# Binding the strands of HPr with a nanobody

An exposed β-sheet poses an awkward chemical problem. Its nonpolar side chains lie among charged and polar ones, so a binder must cover the greasy patches while offering partners to the polar groups it takes out of water. The site here was such a surface, together with a short adjoining loop, on the phosphocarrier protein HPr from Bacillota.

Target sequence: MIEKGYTLTNPQGLHARPASLLVQAATQSKSAVTLIKNGNEYNLKSILGVLSVGAQKGDILVIRIDGPDELETENKIQALFAGNFGE

Starting nanobody (VHH): QVQLVESGGGMVQPGGSLRLSCAASGFLLRRYVMSWVRRAPGKGPEWVSVIIDDGNTTSYADSVEGRFTISRDNAKNTLYLQMNSLKPEDTALYYCARGAFTEKRPNYYWGQGTQVTVSS

All structures and outcomes described here came from computation, and none was measured in an experiment. Residues are numbered sequentially along each chain, not by an antibody scheme.

The starting nanobody used its three binding loops, CDR1 to CDR3, and part of its framework. Its Val33 and Ala100 covered the target's Val62, while its Ile52, Thr57 and Ser59 gathered around the target's Ile60. Among the polar links, the binder's Asp53 formed a salt bridge with the target's Lys4, and the binder's Thr102 formed a hydrogen bond with the target's Glu41. Each step below altered the running best and was compared with it.

## CDR1 and CDR3, from the sheet to the target's loop

The first step changed the binder's Arg31 to Asn in CDR1 and Ala100 to Tyr in CDR3. Predicted affinity was far lower, and the starting design remained the running best. Arg31 had only grazed the target's Lys4, whereas Ala100 had rested on the target's Ile36 and Val62, with its backbone hydrogen-bonded to Glu3 and Arg64.

The variant could not be placed reliably on HPr, so there were no new contacts to read. A tyrosine ring may have been too large for a space that suited a methyl group, although the effects of the two changes could not be separated.

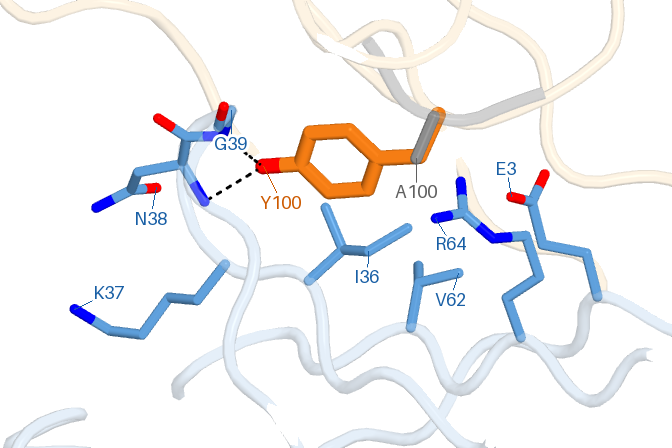
The binder's Ala100 to Tyr is shown with the old side chain in gray, the new one in orange and target residues, including Glu3, Ile36, Val62 and Arg64, in blue. Only one of the repeated predictions is pictured each time, with dashes for its possible hydrogen bonds; the text counts only contacts that most of the models share.

Further along CDR3, the next step changed Glu103 to Tyr. This design ranked better and became the running best. The glutamate had made only marginal contact with the target's Gly39, but the tyrosine lay against that residue, and a hydrogen bond joined their backbones. Glycine has no side chain to shield its peptide groups, so it presents a flat surface that probably suited an aromatic ring better than a flexible, strongly hydrated carboxylate.

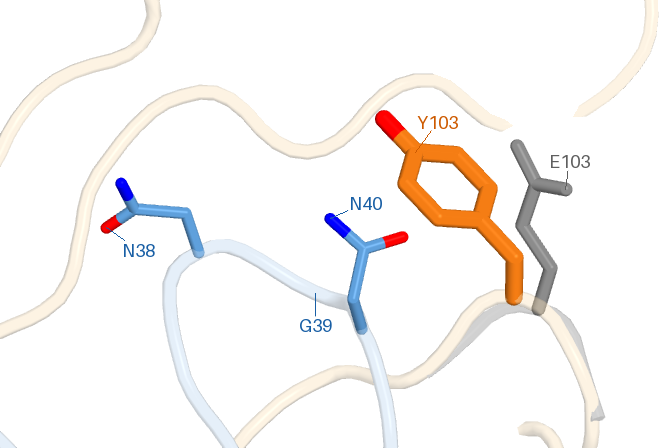
The binder's Glu103 to Tyr is shown beside the target's Asn38, Gly39 and Asn40.

Changing the binder's new Tyr103 to Phe lowered predicted affinity, so tyrosine stayed. Phenylalanine kept both the contact with the target's Gly39 and the backbone hydrogen bond, which left the result unexplained by the contacts. The missing hydroxyl may have helped a partly exposed ring sit beside water and a polar loop.

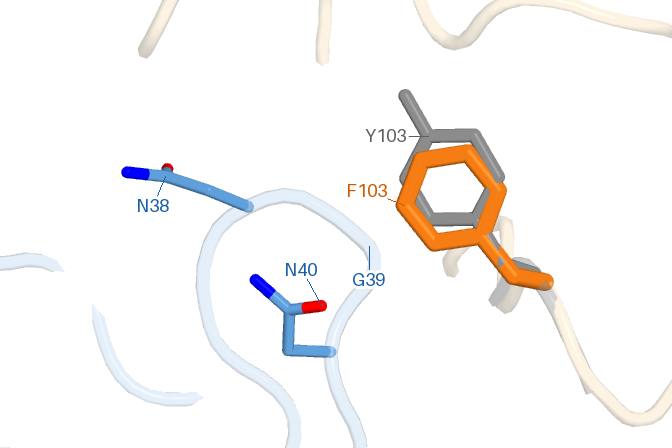
The binder's Tyr103 to Phe is shown with the target's loop around Gly39.

In CDR1, Val33 was changed to Gly. The variant ranked worse and was set aside. Valine had leaned on the target's Val62, while glycine made no lasting contact. Hydrogen bonds also disappeared in CDR2, between the binder's Asp53 and the backbone of the target's Gly5, and between the binder's Ser59 and the target's Asn38. This suggested that the valine both covered nonpolar surface and helped to seat the neighbouring loop.

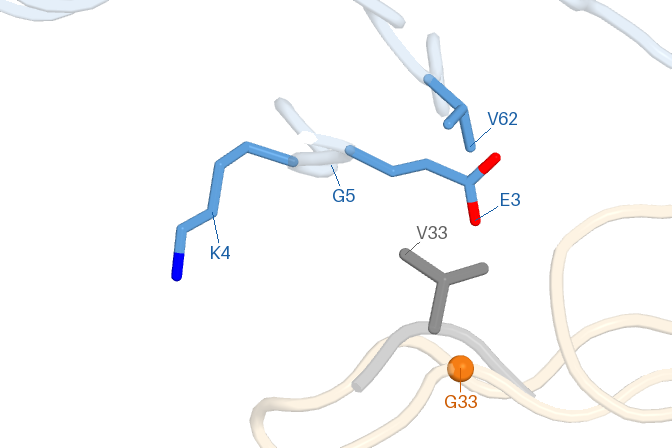
The binder's Val33 to Gly is shown near the target's Glu3, Lys4, Gly5 and Val62.

## Along CDR2 and CDR3

Near the base of CDR3, a step changed Tyr108 to His. Predicted affinity was essentially unchanged, and the running best kept its tyrosine. Neither ring held a persistent contact with HPr, which fitted the indifference to a smaller, more polar side chain.

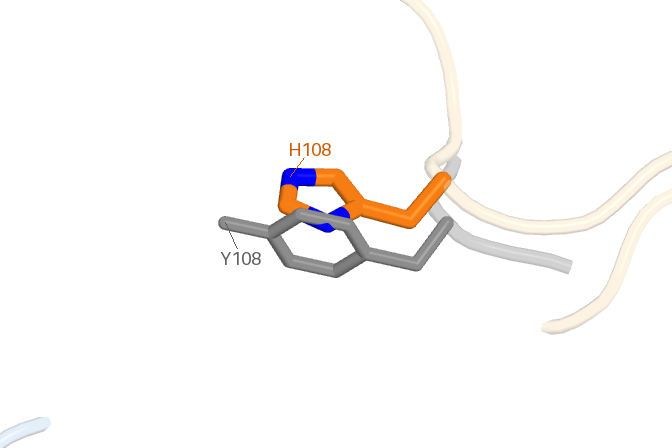
The binder's Tyr108 to His is shown, with no target residue near enough to be drawn.

With Thr58 changed to Phe in CDR2, the design ranked about the same, and the change was not carried forward. Threonine and phenylalanine alike only brushed the target's Ile60. A larger hydrophobic group generally pays only when it buries surface, and this one apparently found little to bury.

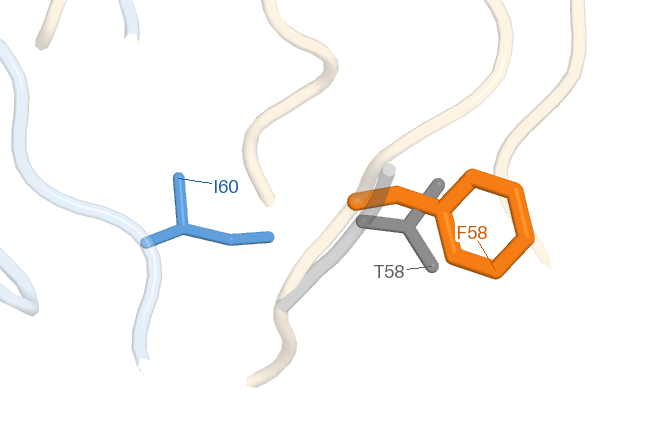
The binder's Thr58 to Phe is shown next to the target's Ile60.

The following step combined Ser59 to Thr in CDR2 with Arg105 to Ser in CDR3. Predicted affinity hardly moved, so neither was kept. Ser59 had been hydrogen-bonded to the target's Asn38, while threonine, with its extra methyl group, rested against the target's Ile60 instead.

In the running best, Arg105 had formed a salt bridge with the target's Glu41 but had also sat close to the positive charge of the target's Arg64. Serine kept only a faint contact with Glu41. An attraction and a repulsion were thus removed together and may have cancelled, though the two changes could also have offset each other.

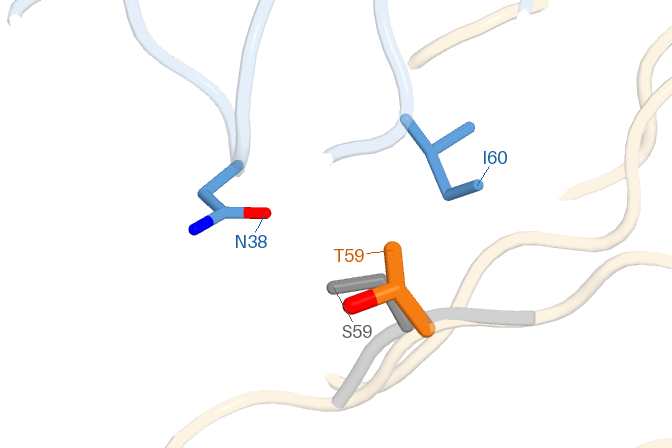
The binder's Ser59 to Thr is shown with the target's Asn38 and Ile60.

Back in CDR3, Tyr103 to His ranked worse, and tyrosine was again retained. Histidine scarcely reached the target's Gly39, and the backbone hydrogen bond was gone. Being aromatic was evidently not enough: the smaller ring may have covered the loop too poorly to hold the two main chains together.

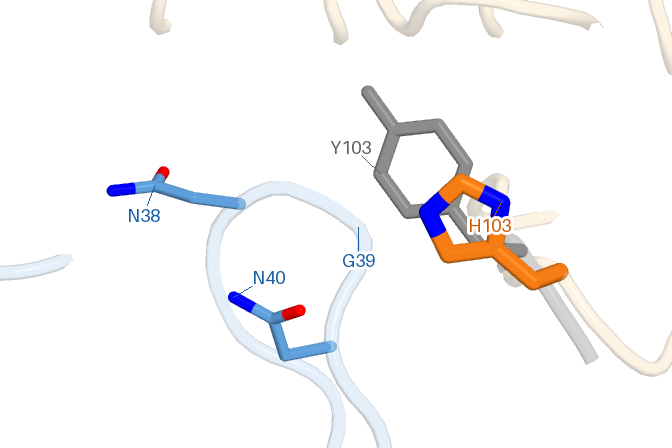
The binder's Tyr103 to His is shown against the target's Asn38, Gly39 and Asn40.

## The rim of the interface

In CDR2, Asp54 was changed to Lys. Predicted affinity rose, and Lys54 joined Tyr103 in the running best. Neither the aspartate nor the lysine had a stable contact with HPr, so direct contacts did not account for the gain. The target sequence has more acidic than basic residues, and the charge reversal may have improved long-range attraction, but this remained a conjecture.

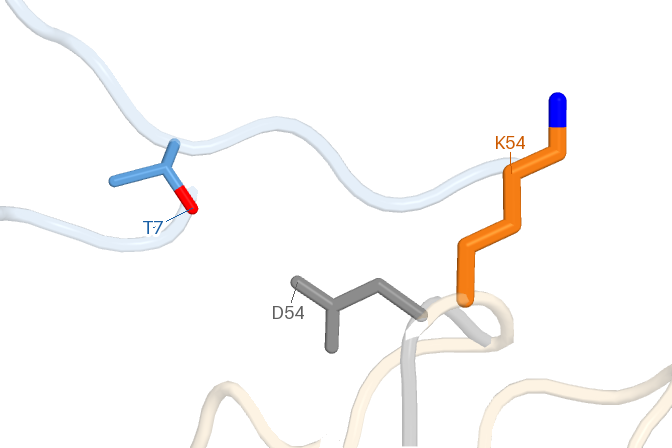
The binder's Asp54 to Lys is shown with the target's Thr7.

The next step changed both Arg30 and Arg31 to Ser in CDR1. The result ranked level with the running best, which therefore kept its arginines. Neither position engaged the target consistently before or after. Since removing these positive charges cost nothing apparent, net charge alone seemed an insufficient explanation for the effect of the binder's Lys54.

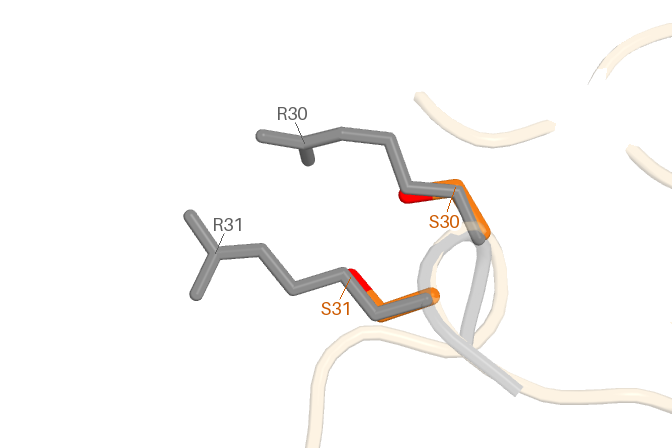
The binder's Arg30 to Ser and Arg31 to Ser are shown, with no target residue close enough to appear.

Changing the binder's Tyr108 to Phe left predicted affinity about where it was, and the running best stood. In that design the tyrosine lay against the target's Met1, whereas phenylalanine had no regular partner. Chain ends are often mobile, and this contact had been absent earlier, so it was probably worth little.

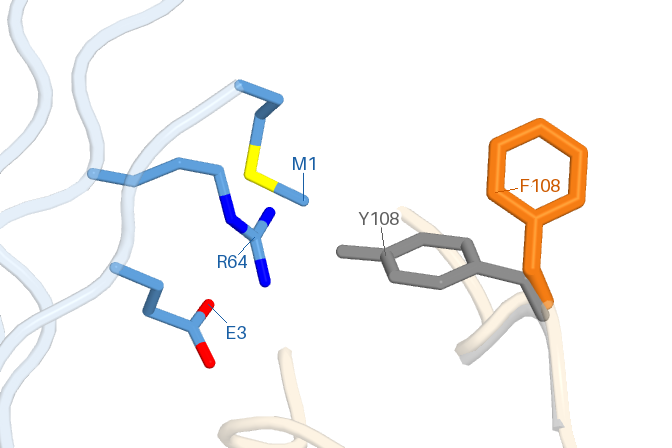
The binder's Tyr108 to Phe is shown with the target's Met1, Glu3 and Arg64.

A step in CDR2 changed Thr57 to Asp. It ranked better, and Asp57 was carried forward. Threonine had simply rested on the target's Ile60; aspartate kept that contact and added a hydrogen bond to the target's Thr7. A carboxylate is a good acceptor for a hydroxyl or a backbone amide, so the new polar link was the likeliest source of the gain.

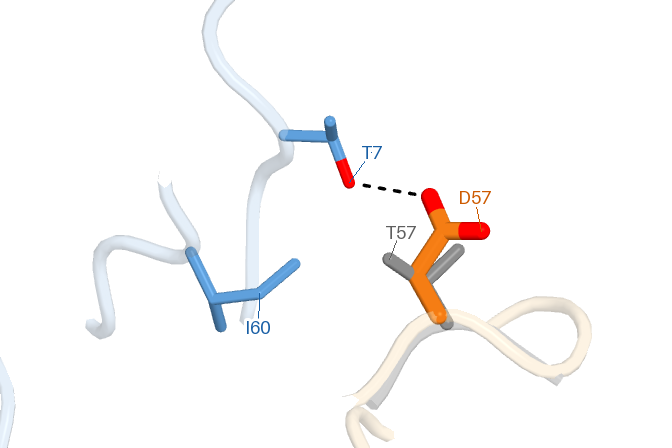
The binder's Thr57 to Asp is shown beside the target's Thr7 and Ile60.

## CDR3 over the target's Ile36 and Glu41

Two CDR3 changes then came together, Thr102 to Ser and Tyr108 to Gly. Predicted affinity was higher, and both entered the running best. Thr102 had touched the target's Ile36 and Glu41 and was hydrogen-bonded to the latter. Serine, which has the hydroxyl without the methyl group, kept the interactions with Glu41 and gave up Ile36.

At the binder's position 108, neither tyrosine nor glycine held a steady contact in this comparison. No new contact explained the improvement. Trimming either side chain might have let CDR3 settle more comfortably, but neither change was tried alone, so the credit belonged to the pair.

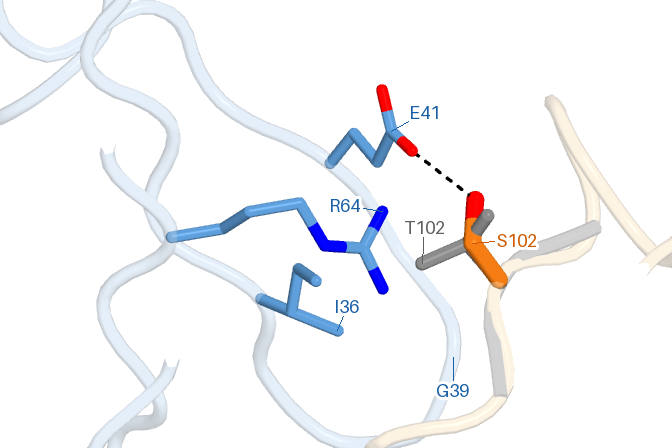
The binder's Thr102 to Ser is shown among the target's Ile36, Gly39, Glu41 and Arg64.

When the neighbouring binder residue, Phe101, was changed to Gln, the design ranked far worse and was discarded. Both side chains only skimmed the target's Ile36 and Gly39. The variant even gained contacts, between the binder's Trp47 and the target's Gly39, and between the binder's Asp57 and the target's Ile60, a pairing that had lapsed in the running best.

The contacts therefore did not explain so large a loss. In nanobodies, a hydrophobic CDR3 residue often braces the loop against the rest of the domain, and Phe101 may have served in this way.

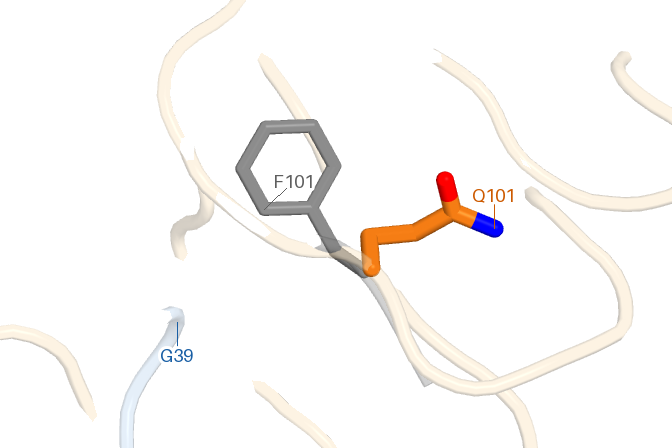
The binder's Phe101 to Gln is shown near the target's Gly39.

The binder's Ser102 was next changed to Gly. Predicted affinity fell sharply, so serine stayed. Without the hydroxyl, the hydrogen bond to the target's Glu41 vanished, leaving only glancing contacts with Glu41 and Gly39. The binder's Tyr103 also lost its packing and backbone bond with the target's Gly39, and the binder's Ile52 came away from the target's Tyr6.

New contacts from the binder's Trp47 and Asp57, to the target's Gly39 and Ile60 respectively, did not compensate. Removing a polar anchor while adding glycine's flexibility probably loosened this whole stretch of CDR3.

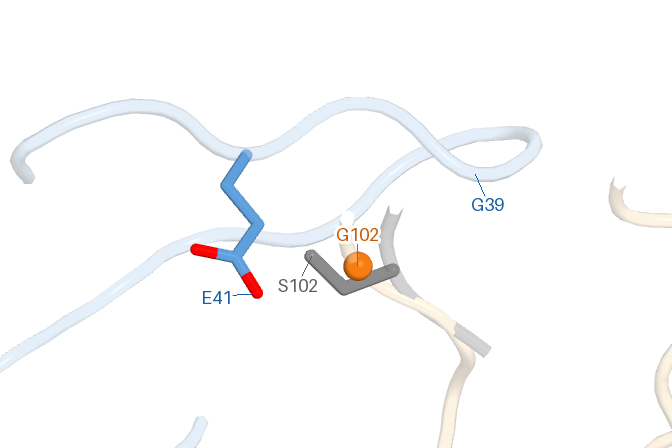
The binder's Ser102 to Gly is shown with the target's Gly39 and Glu41.

Another step paired Ala100 to Ser with Phe101 to Leu in CDR3. It ranked far worse, and neither change was adopted. Serine still sat on the target's Ile36 and Val62 and kept the backbone hydrogen bond to Glu3, but not the one to Arg64. Leucine lost even the light contact that phenylalanine had made.

Elsewhere, the binder's Ile52 no longer lay against the target's Tyr6, nor its Tyr103 against Gly39, although the binder's Val33, Trp47 and Asp57 gained contacts with the target's Lys4, Gly39 and Ile60, respectively. A hydroxyl on a nonpolar patch, the loss of an aromatic brace, or both could have shifted the loop.

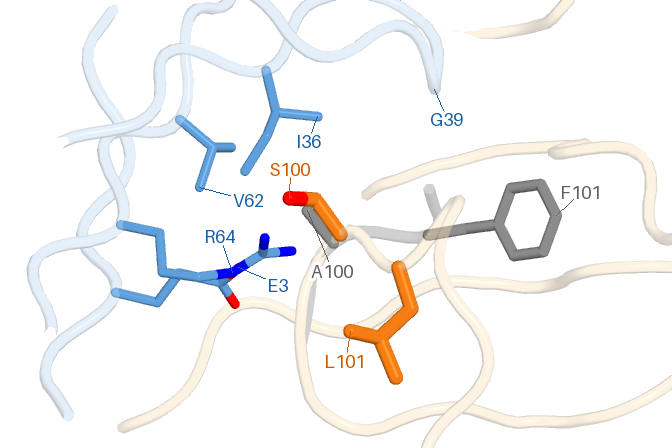
The binder's Ala100 to Ser and Phe101 to Leu are shown with the target's Glu3, Ile36, Gly39, Val62 and Arg64.

## Opposite the target's Gly39 and Thr7

Changing the binder's Tyr103 to Pro gave a lower predicted affinity and left the running best in place. Proline made only slight contact with the target's Gly39 and formed no backbone bond with it. The binder's Lys104 also left the target's Glu41, while the binder's Trp47 gained contact with Gly39. Proline has no amide hydrogen, restricts the main chain and offers no flat aromatic face, and any of these could have mattered.

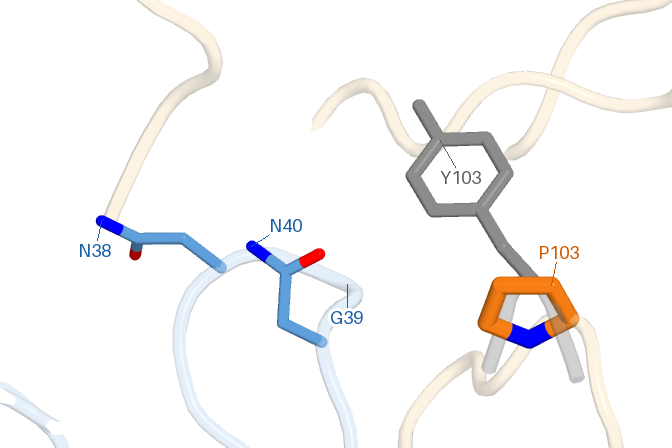
The binder's Tyr103 to Pro is shown alongside the target's Asn38, Gly39 and Asn40.

In CDR2, Asp57 was changed to Val. The variant ranked worse, so aspartate was kept. Valine settled against the target's Ile60 but lost the hydrogen bond to Thr7, much resembling the original threonine. Taken together, the residues tried here suggested that reaching Thr7 was worth more than nonpolar contact with Ile60 alone.

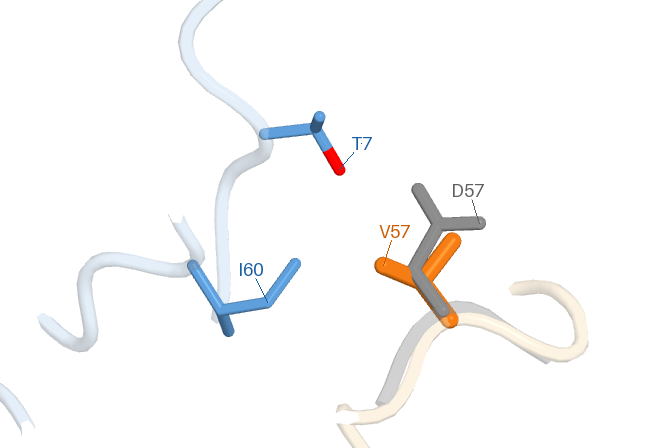
The binder's Asp57 to Val is shown with the target's Thr7 and Ile60.

## The whole interface

The best design overall carried Asp54 to Lys, Thr57 to Asp, Thr102 to Ser, Glu103 to Tyr and Tyr108 to Gly. It ranked far better than the starting nanobody, and its interface was predicted with confidence.

Final sequence: QVQLVESGGGMVQPGGSLRLSCAASGFLLRRYVMSWVRRAPGKGPEWVSVIIDKGNDTSYADSVEGRFTISRDNAKNTLYLQMNSLKPEDTALYYCARGAFSYKRPNGYWGQGTQVTVSS

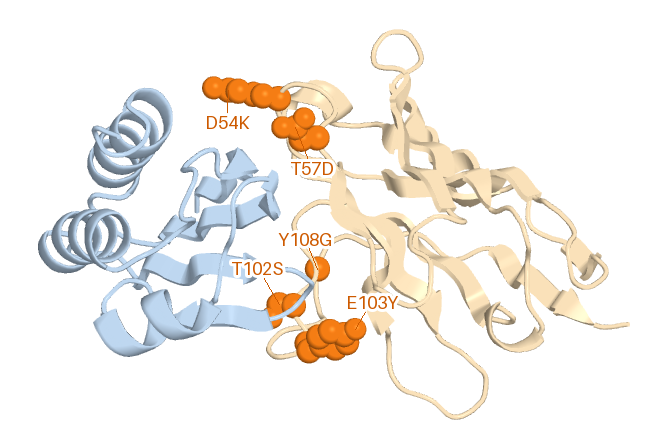
The final complex is shown with HPr in pale blue, the nanobody in pale orange and the side chains that differ from the start as orange spheres.

Over the target's Ile36 and Val62, the predictions favored compact nonpolar side chains, supplied by the binder's Val33 and Ala100. In CDR2, they favored a hydrogen-bonding aspartate at position 57, facing the target's Thr7, and lysine over aspartate at 54, for no evident structural reason. The binder's Ile52 covered the target's Gly5, Tyr6 and Ile60, its Asp53 paired with Lys4, and its Trp47 and Ser59 met Asn38, although none of these binder residues was tested on its own.

In CDR3, the predictions favored phenylalanine at 101 despite its scant contact, a small hydroxyl-bearing residue at 102 for the target's Glu41, and tyrosine at 103 against the target's Gly39. Binder positions 30, 58 and 108 tolerated the changes tried. The predictions argued against glycine at 33 or 102, glutamine at 101, valine at 57, and glutamate, phenylalanine, histidine or proline at 103. They also argued for caution with anything larger or more polar than alanine at 100, though that evidence came only from paired changes.